# A nanobody interface with a peroxiredoxin

The target is a peroxiredoxin from Alphaproteobacteria: MAVDTDTQLRTVEHLTGRDLPPLILPATNGQNVFCTDLAGWSVFYFYPRTSPPNAMPIEGWNEIPGARGCTPQSCGFRDHFEDLKSAGATAVFGVSAQDTDYQREAVDRLRLPFPLISDTGMLFHRTLGLPVFTAAGLTLYGRVTLVTFGNSIKQVFDPVSDPAGNAQTVLAHLKTQQQE

The starting nanobody, numbered sequentially along its chain: EVQLVESGGGLVQPGGSLRLSCAASGRTSKIQTMAWFRQAPGQEREFVAGIYVLLDETLYADSVRGRFTNSRDNSKNTLYLQMNSLRAEDTAVYYCAAGNSVLVLDNNSARLFAYWGQGTLVTVSS

Computed backbone of the complex, before any changes:
């Protein structure tokens, strides 16, 4: 199995309380996201890579722990998007290492009401140490979800062992913030 | 504001070396990314090398990897580009750029840099 040993170094418990770095990254809505200029609650769900239905499969993909689940995860955030906003989320972003043209396929096919952020330079990994792994010569993000207020990381979800349920877990968290 | 002043350009034979300097002054404490771009006549501006200040990490365009070395002297707020094994296709005006954000370093990122120097001409010719 081609699991990168950096997965063992990817525990991100130390990120709660840290500030997001001043990243500028392109997104599928045609705008650059200035990660430190966001107001209120934002959700960043990191995912490895979506597979367009007519694309050649990556050999061995199904055998890599945590690689599968990008579509169910994105659909979960889509299906709960209005609930997340009602619970206080100002923005939801999916984040992966593919370019924006690649990501637009998923936005259109899955009808995502939020943008995907392209991090081809692995800037989140370089600045925050978010976990990555290698598959078929590609460096890909491990499945982690960050919840931020302003530029401050307030909650880290790692591991995201149930990609399809990740949005509901985030929603439950945001609802506790409204009561406090 | 930030001002950037390049120096070190000139005429050199193929295979030769030059060292470019970019001195930064003004409100430099918030700079997160510095980079070198170059532009030959009739061509688009091309990314050459860049540095992420807080990470002290340098990235290079494929066309210069292994020949150029980017480095920074924090005490002088100066970015250096050591250019070795120069080729005729390296002939260009070289520009220093800086910005207050961490951003992807490629040919398309030039528009995201807030501060630019005046440029210094490098001519590689026998």
């Amino acid at each position: 199995m081609a699991v990168d040993t950096d997965t063992q170094l990817r525990t991100v418990e130390h990120l709660t309380g840290r500030d997001l770095p001043p990243l500028i990254l392109p997104a599928t809505n045609g705008q650059n996201v200035f990660c430190t200029d966001l107001a209120g609650w934002s959700v960043f769900y990191f995912y490895p890579r979506t597979s367009p239905p007519n694309a050649m499969p990556i050999e061995g993909w199904n055998e890599i722990p945590g690689a599968r689940g990008c579509t169910p995860q994105s659909c979960g955030f889509r299906d709960h998007f209005e609930d997340l906003k009602s619970a206080g989320a100002t923005a939801v972003f999916g984040v992966s290492a593919q370019d924006t043209d690649y990501q637009r396929e998923a936005v259109d096919r899955l009808r995502l009401p939020f943008p995907l952020i392209s991090d081809t330079g692995m800037l989140f990994h370089r600045t925050l140490g978010l976990p990555v792994f290698t598959a078929a010569g590609l460096t890909l993000y491990g499945r982690v979800t960050l919840v931020t207020f302003g530029n401050s990381i307030k909650q880290v979800f790692d591991p995201v062992s149930d990609p399809a349920g990740n949005a509901q877990t985030v929603l439950a968290h945001l609802k506790t913030q409204q009561q406090e | 504001e930030v001002q950037l002043v390049e120096s070190g350009g000139g005429l050199v034979q193929p295979g030769g070396s030059l060292r470019l300097s970019c001195a930064a002054s003004g409100r430099t404490s918030k700079i997160q990314t510095m980079a070198w771009f170059r532009q030959a006549p009739g061509q688009e501006r091309e990314f050459v090398a860049g540095i992420y200040v807080l990470l002290d990490e340098t990235l290079y365009a494929d066309s210069v990897r292994g020949r150029f070395t980017n480095s920074r002297d924090n005490s002088k707020n100066t970015l250096y580009l050591q250019m070795n094994s120069l080729r005729a296709e390296d002939t260009a005006v070289y520009y220093c750029a800086a910005g207050n954000s961490v951003l992807v370093l490629d040919n398309n990122s030039a528009r995201l840099f807030a501060y630019w120097g005046q440029g210094t001409l490098v001519t590689v010719s026998s």

Every structure and binding outcome described here is a computational prediction, not a measurement.

## CDR2 and the target's L123 and R126

The first trial makes the change Y52->D in the binder's CDR2, where the tyrosine rests against L123 in a target helix. The predicted interface is far worse than that of the running best, at this point the starting design. No reliable binding pose emerges, perhaps because a charged carboxylate is a poor neighbour for a leucine.

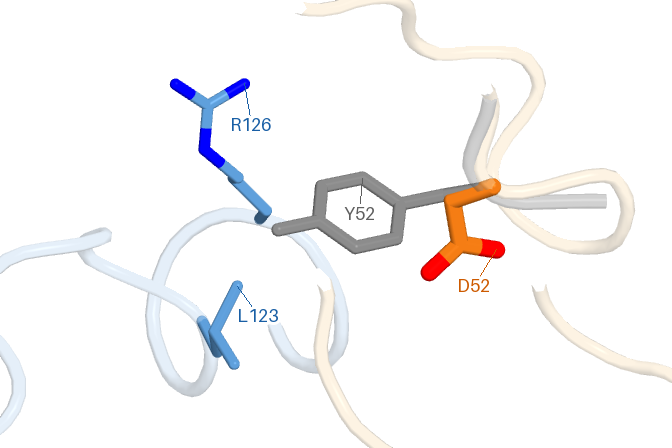
Y52->D laid onto the earlier pose near target L123 and R126, with the old side chain gray, the new one orange and target residues blue. In every panel, a dashed line is a polar contact in that particular model; only those that persist from model to model count as bonds in the text.

The next trial replaces the same tyrosine through Y52->T. Modelled with the target, this variant seems no different as a binder, and it is not kept. Threonine makes no steady contact, while the binder's L54 gains one with target T127. The ring is apparently dispensable, possibly because this new contact compensates.

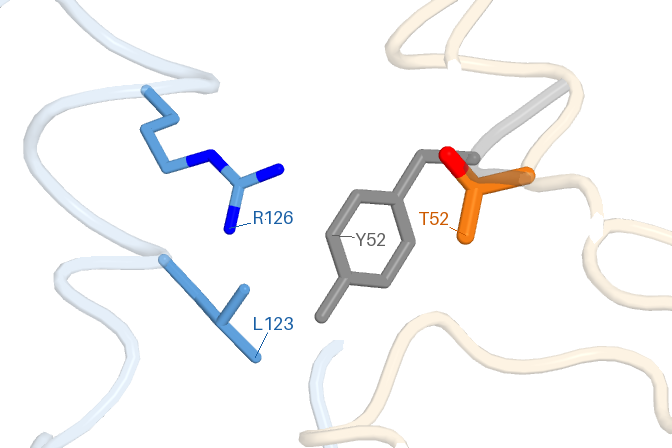
Y52->T beside target L123 and R126.

Y52->A is then paired with L112->Q, removing the ring from target L123 and a CDR3 leucine that only grazes target I24 and N32. With these changes, predicted affinity falls sharply. The binder finds no dependable pose. Both changes remove nonpolar surface, but their effects cannot be separated.

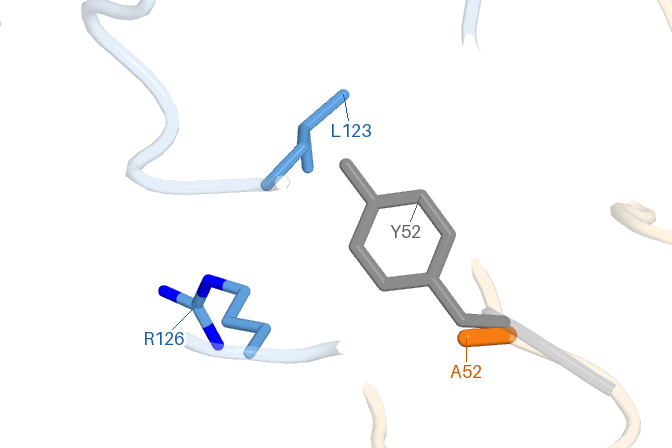
Y52->A laid onto the earlier pose near target L123 and R126.

Another trial combines E57->Q and V104->N. The binder's E57 forms a salt bridge with target R126, and its V104 lightly brushes target L25, T120, G121 and L123. Once both changes are made, the binder is expected to grip far more loosely than the running best. Its placement becomes uncertain. Glutamine cannot form the salt bridge and asparagine brings an amide to a partly nonpolar patch, so either could be responsible.

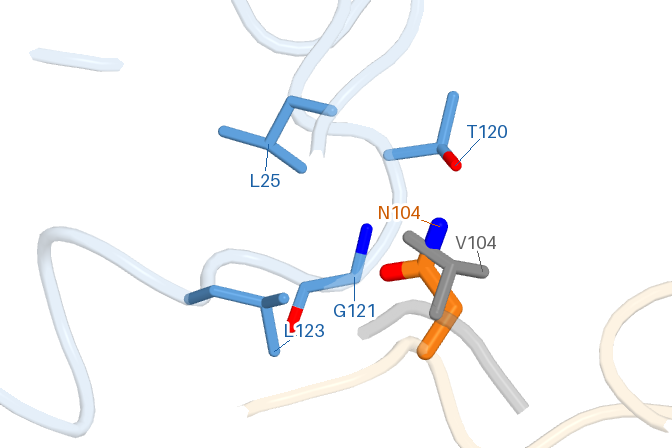
V104->N among target L25, T120, G121 and L123.

Y52->R and L55->A alter the CDR2 residues that lie against target L123 and R126, respectively. The computed interface is much poorer than that of the running best, with no settled pose. The new arginine may be repelled by target R126, while alanine offers little surface for packing against that residue's long side chain.

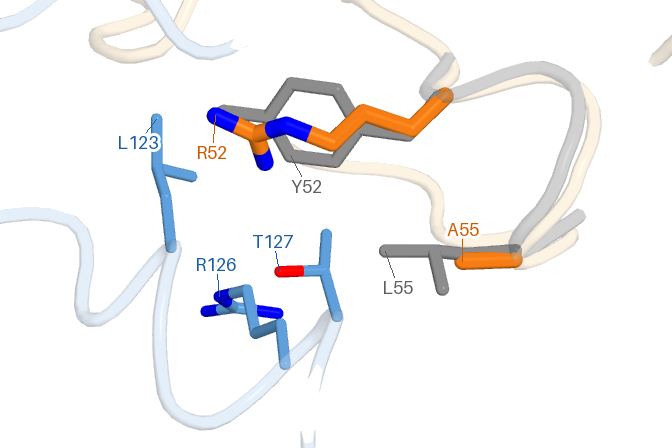
Y52->R and L55->A laid onto the earlier pose near target L123, R126 and T127.

## Positions facing the target's I24, L123 and R126

Y52->F takes the hydroxyl off the ring beside target L123, while S101->K replaces a CDR3 serine that touches I24 on a target strand. In the model, this variant is a much weaker binder. No trustworthy pose is found. A charge next to the isoleucine may be costly, although the change at binder position 52 could also contribute.

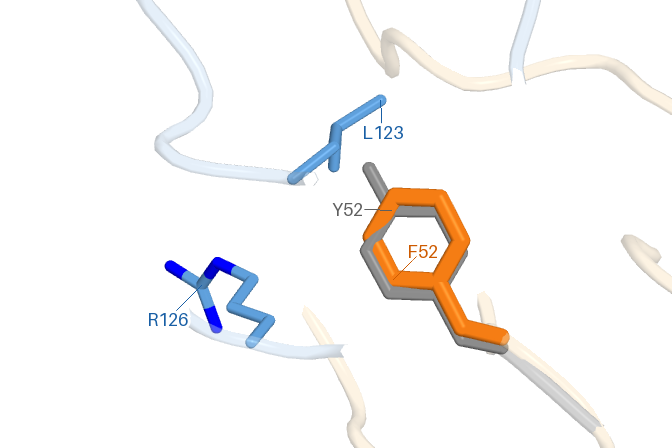
Y52->F laid onto the earlier pose near target L123 and R126.

Y52->F appears again, now with V104->Y, which enlarges the binder valine at the fringe of target L25, T120, G121 and L123. Predicted affinity drops steeply, and again the pose is unresolved. Tyrosine may be too bulky for the valine's place. Phenylalanine is common to this trial and the previous one, but is never tested alone.

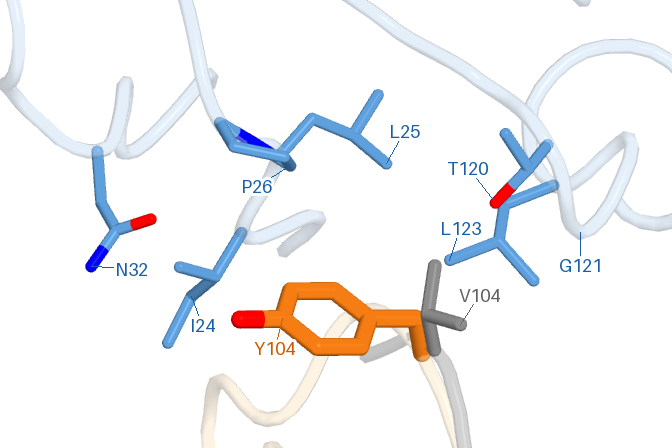
V104->Y laid onto the earlier pose near target I24, L25, P26, N32, T120, G121 and L123.

S101->G strips away the side chain that touches target I24. The binder is predicted to hold the target far more loosely than the running best does, and it has no convincing pose. Besides losing that contact, glycine may loosen the backbone next to binder V102, whose main chain hydrogen-bonds to those of target P22 and I24.

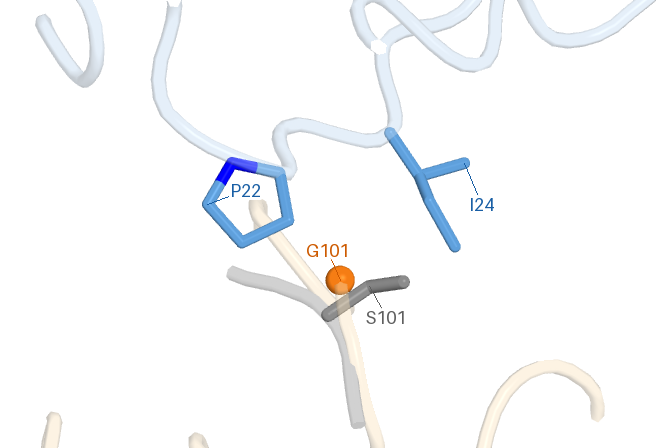
S101->G laid onto the earlier pose near target P22 and I24.

E57->R reverses the charge of the binder's salt-bridge partner for target R126. The modelled interface is far worse than that of the running best. No reliable pose remains, plausibly because attraction has become repulsion. Together with the earlier trial containing glutamine, this suggests that the acid matters.

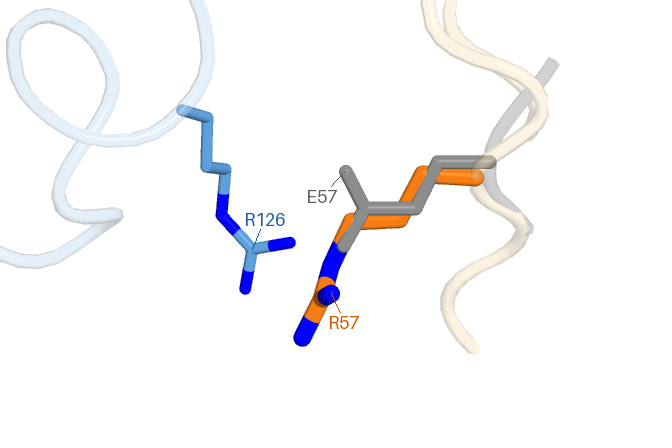
E57->R laid onto the earlier pose near target R126.

## CDR3 along the target's I24

G99->L adds a side chain at a CDR3 position that has no steady contact with the target. In the modelled complex, the variant appears to be a stronger binder, and it becomes the running best. The leucine only just reaches target I24. So light a contact hardly explains the gain, and replacing a flexible glycine may also steady the loop.

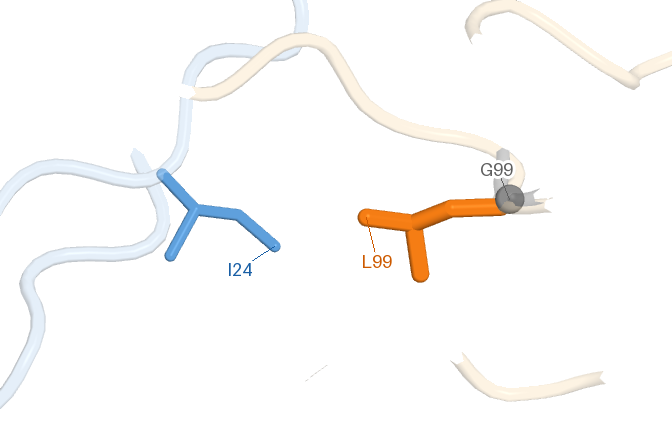
G99->L beside target I24.

On that background, S101->Y enlarges the serine at target I24, and R111->G removes a CDR3 side chain with no lasting target contact. Predicted affinity rises, and both changes are carried forward. The binder's Y101 lies against target P22, I24 and F34 and hydrogen-bonds to target D37, while its G111 stays out of contact. Tyrosine seems well matched to a nonpolar patch with an acid at its edge, though the trial does not isolate it from the glycine.

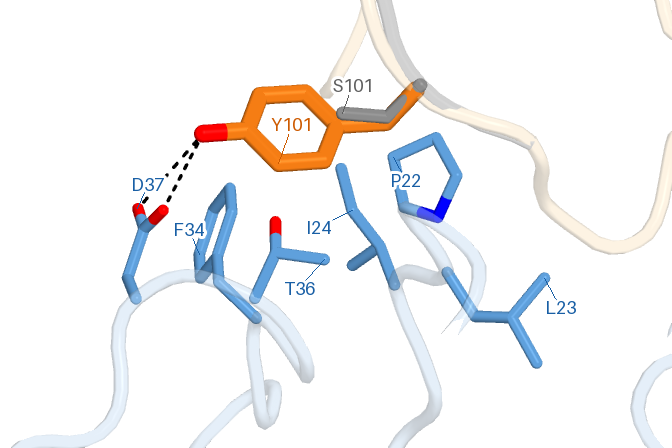
S101->Y among target P22, L23, I24, F34, T36 and D37.

Y101->W replaces that tyrosine, and L59->V shortens a CDR2 residue that skims target R126. The expected grip is far looser than that of the running best. Valine still skims R126, and tryptophan covers target P22, L23, I24, F34 and D37 but lacks the hydrogen bond to D37. Broader contact may not make up for that bond, although the valine could share the blame.

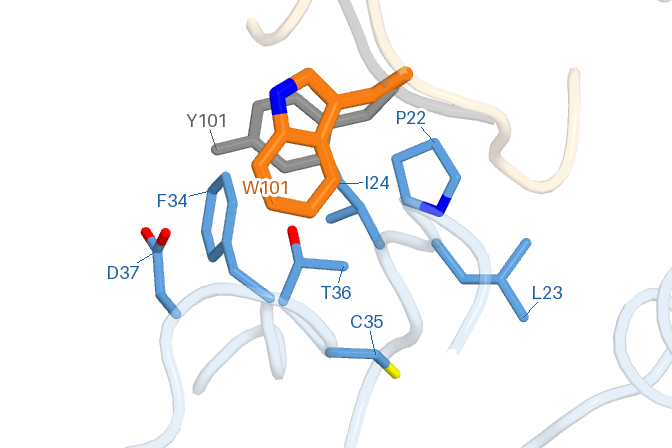
Y101->W among target P22, L23, I24, F34, C35, T36 and D37.

## Contacts around the target's P22 and R126

Q32->R changes the binder's CDR1 glutamine, which leans on target P22. The predicted interface is about equal to that of the running best, and the change is not retained. Arginine leans on the same proline and gains no salt bridge, so its charge seems to add little.

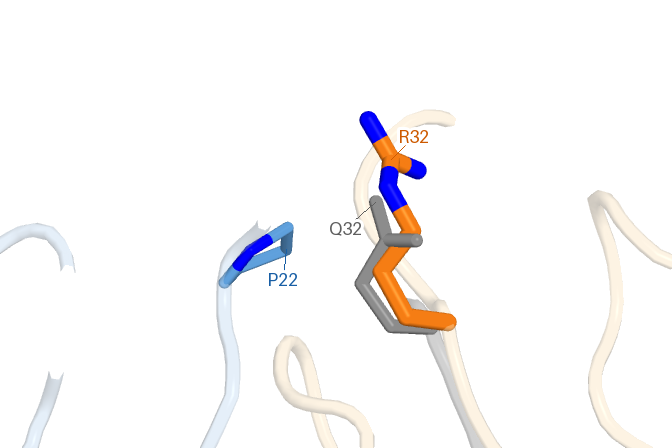
Q32->R beside target P22.

Y52->L is combined with F113->M. In the running best, the binder's Y52 touches target L123 and R126, while F113 in CDR3 makes no steady contact. The variant is modelled as a stronger binder and becomes the running best, with both changes kept. Neither new side chain touches the target consistently, but binder L99 now packs against target I24. The benefit may come indirectly from the way the loops settle, and neither change can be credited alone.

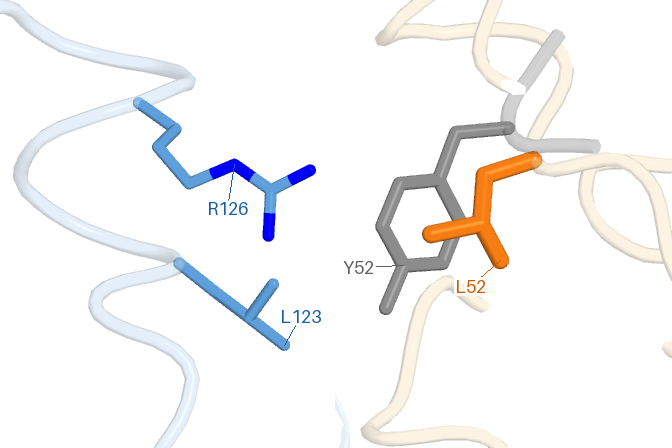
Y52->L near target L123 and R126.

L55->P and Y101->K alter both sides of the interface. The binder's L55 now rests on target R126 and T127, and its Y101 spans target P22, I24, F34 and D37, hydrogen-bonding to the last. Computed affinity falls a long way. Lysine keeps the nonpolar contacts and forms a salt bridge with D37, but proline retains only R126. Binder L54, L99 and L112 also lose their packing on target T127, I24 and N32, respectively. Proline may distort CDR2, or lysine may fill the patch less well than a ring.

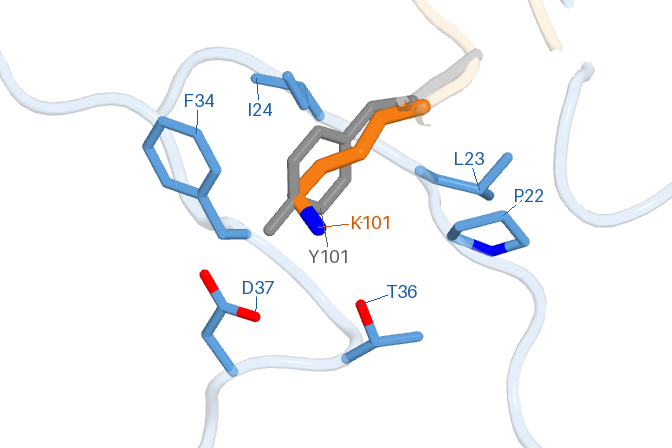
Y101->K among target P22, L23, I24, F34, T36 and D37.

Y101->N comes with V102->W, exchanging the same tyrosine and the binder valine that sits against target L23 and L123 and bonds to the target's backbone. The binder is predicted to grip much more loosely than the running best. Asparagine hydrogen-bonds to the backbone of target P22 but gives up F34 and D37. Tryptophan keeps the main-chain bonds and touches target P22, L23 and T127, losing L123. Binder Q32 and L54 lose their contacts too, suggesting that the large ring may shift the fit, though the shorter asparagine could matter as much.

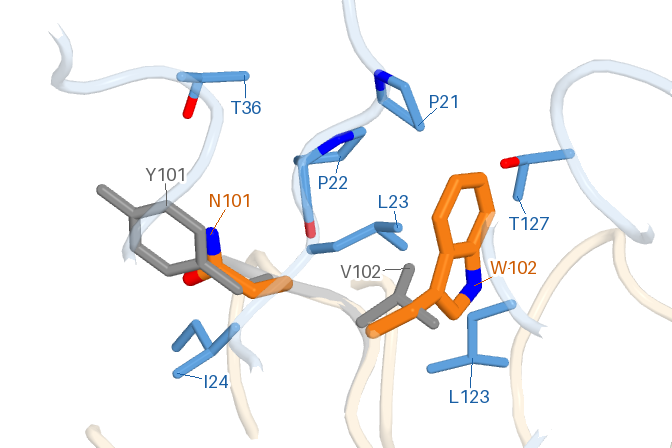
V102->W and Y101->N among target P21, P22, L23, I24, T36, L123 and T127.

L55->D puts an acid in place of the binder leucine lying on target R126 and T127. The predicted interface is worse than that of the running best. Aspartate forms a salt bridge with R126, but the leucine's packing disappears, as does that of binder L99 on target I24 and binder L112 on target N32. With binder E57 already available to pair with the arginine, nonpolar contact seems more useful here than another charge.

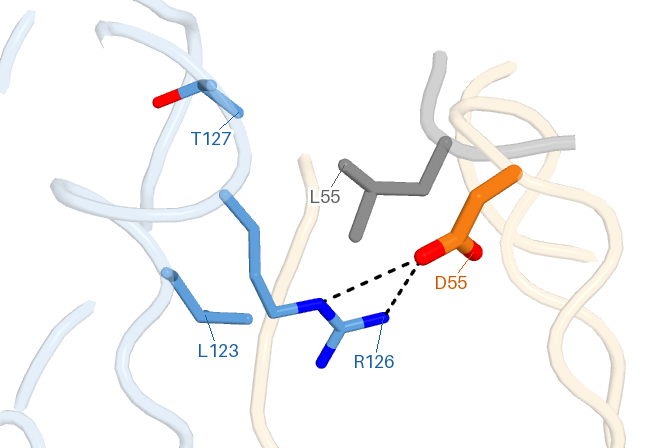
L55->D near target L123, R126 and T127.

## The interface as a whole

The best design overall carries Y52->L, G99->L, S101->Y, R111->G and F113->M. Its interface is modelled with confidence, and it is predicted to bind far better than the starting design.

Its sequence is: EVQLVESGGGLVQPGGSLRLSCAASGRTSKIQTMAWFRQAPGQEREFVAGILVLLDETLYADSVRGRFTNSRDNSKNTLYLQMNSLRAEDTAVYYCAALNYVLVLDNNSAGLMAYWGQGTLVTVSS

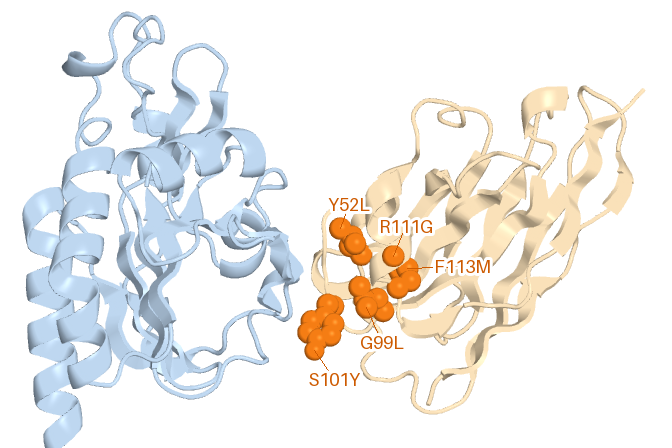
The final complex, with the target pale blue, the binder pale orange and the side chains that differ from the start shown as orange spheres.

The predictions favor a binder whose CDR3 runs along target P22 to I24. Binder V102 pairs with that backbone and sets a compact nonpolar side chain against target L23 and L123. Tyrosine is the preferred residue among those tried at binder position 101, with its ring on target P22, I24 and F34 and a hydrogen bond to D37. Leucines at binder positions 99 and 112 add packing on target I24 and N32, and either glutamine or arginine at binder position 32 can cover target P22.

At the target's helix, the predictions favor an acid at binder position 57 to pair with R126, with leucines at binder positions 54 and 55 covering T127 and R126. Binder position 52 needs neither a ring nor a steady contact, and leucine serves in the best design.

The changes to avoid in the binder are aspartate at 52 or 55, arginine at 57 and glycine at 101. Tryptophan at 101 or 102, lysine or asparagine at 101, proline at 55 and replacements for V104 also look unfavorable, though they appear only alongside other changes. In these models, a new salt bridge does not pay when the surrounding packing is lost.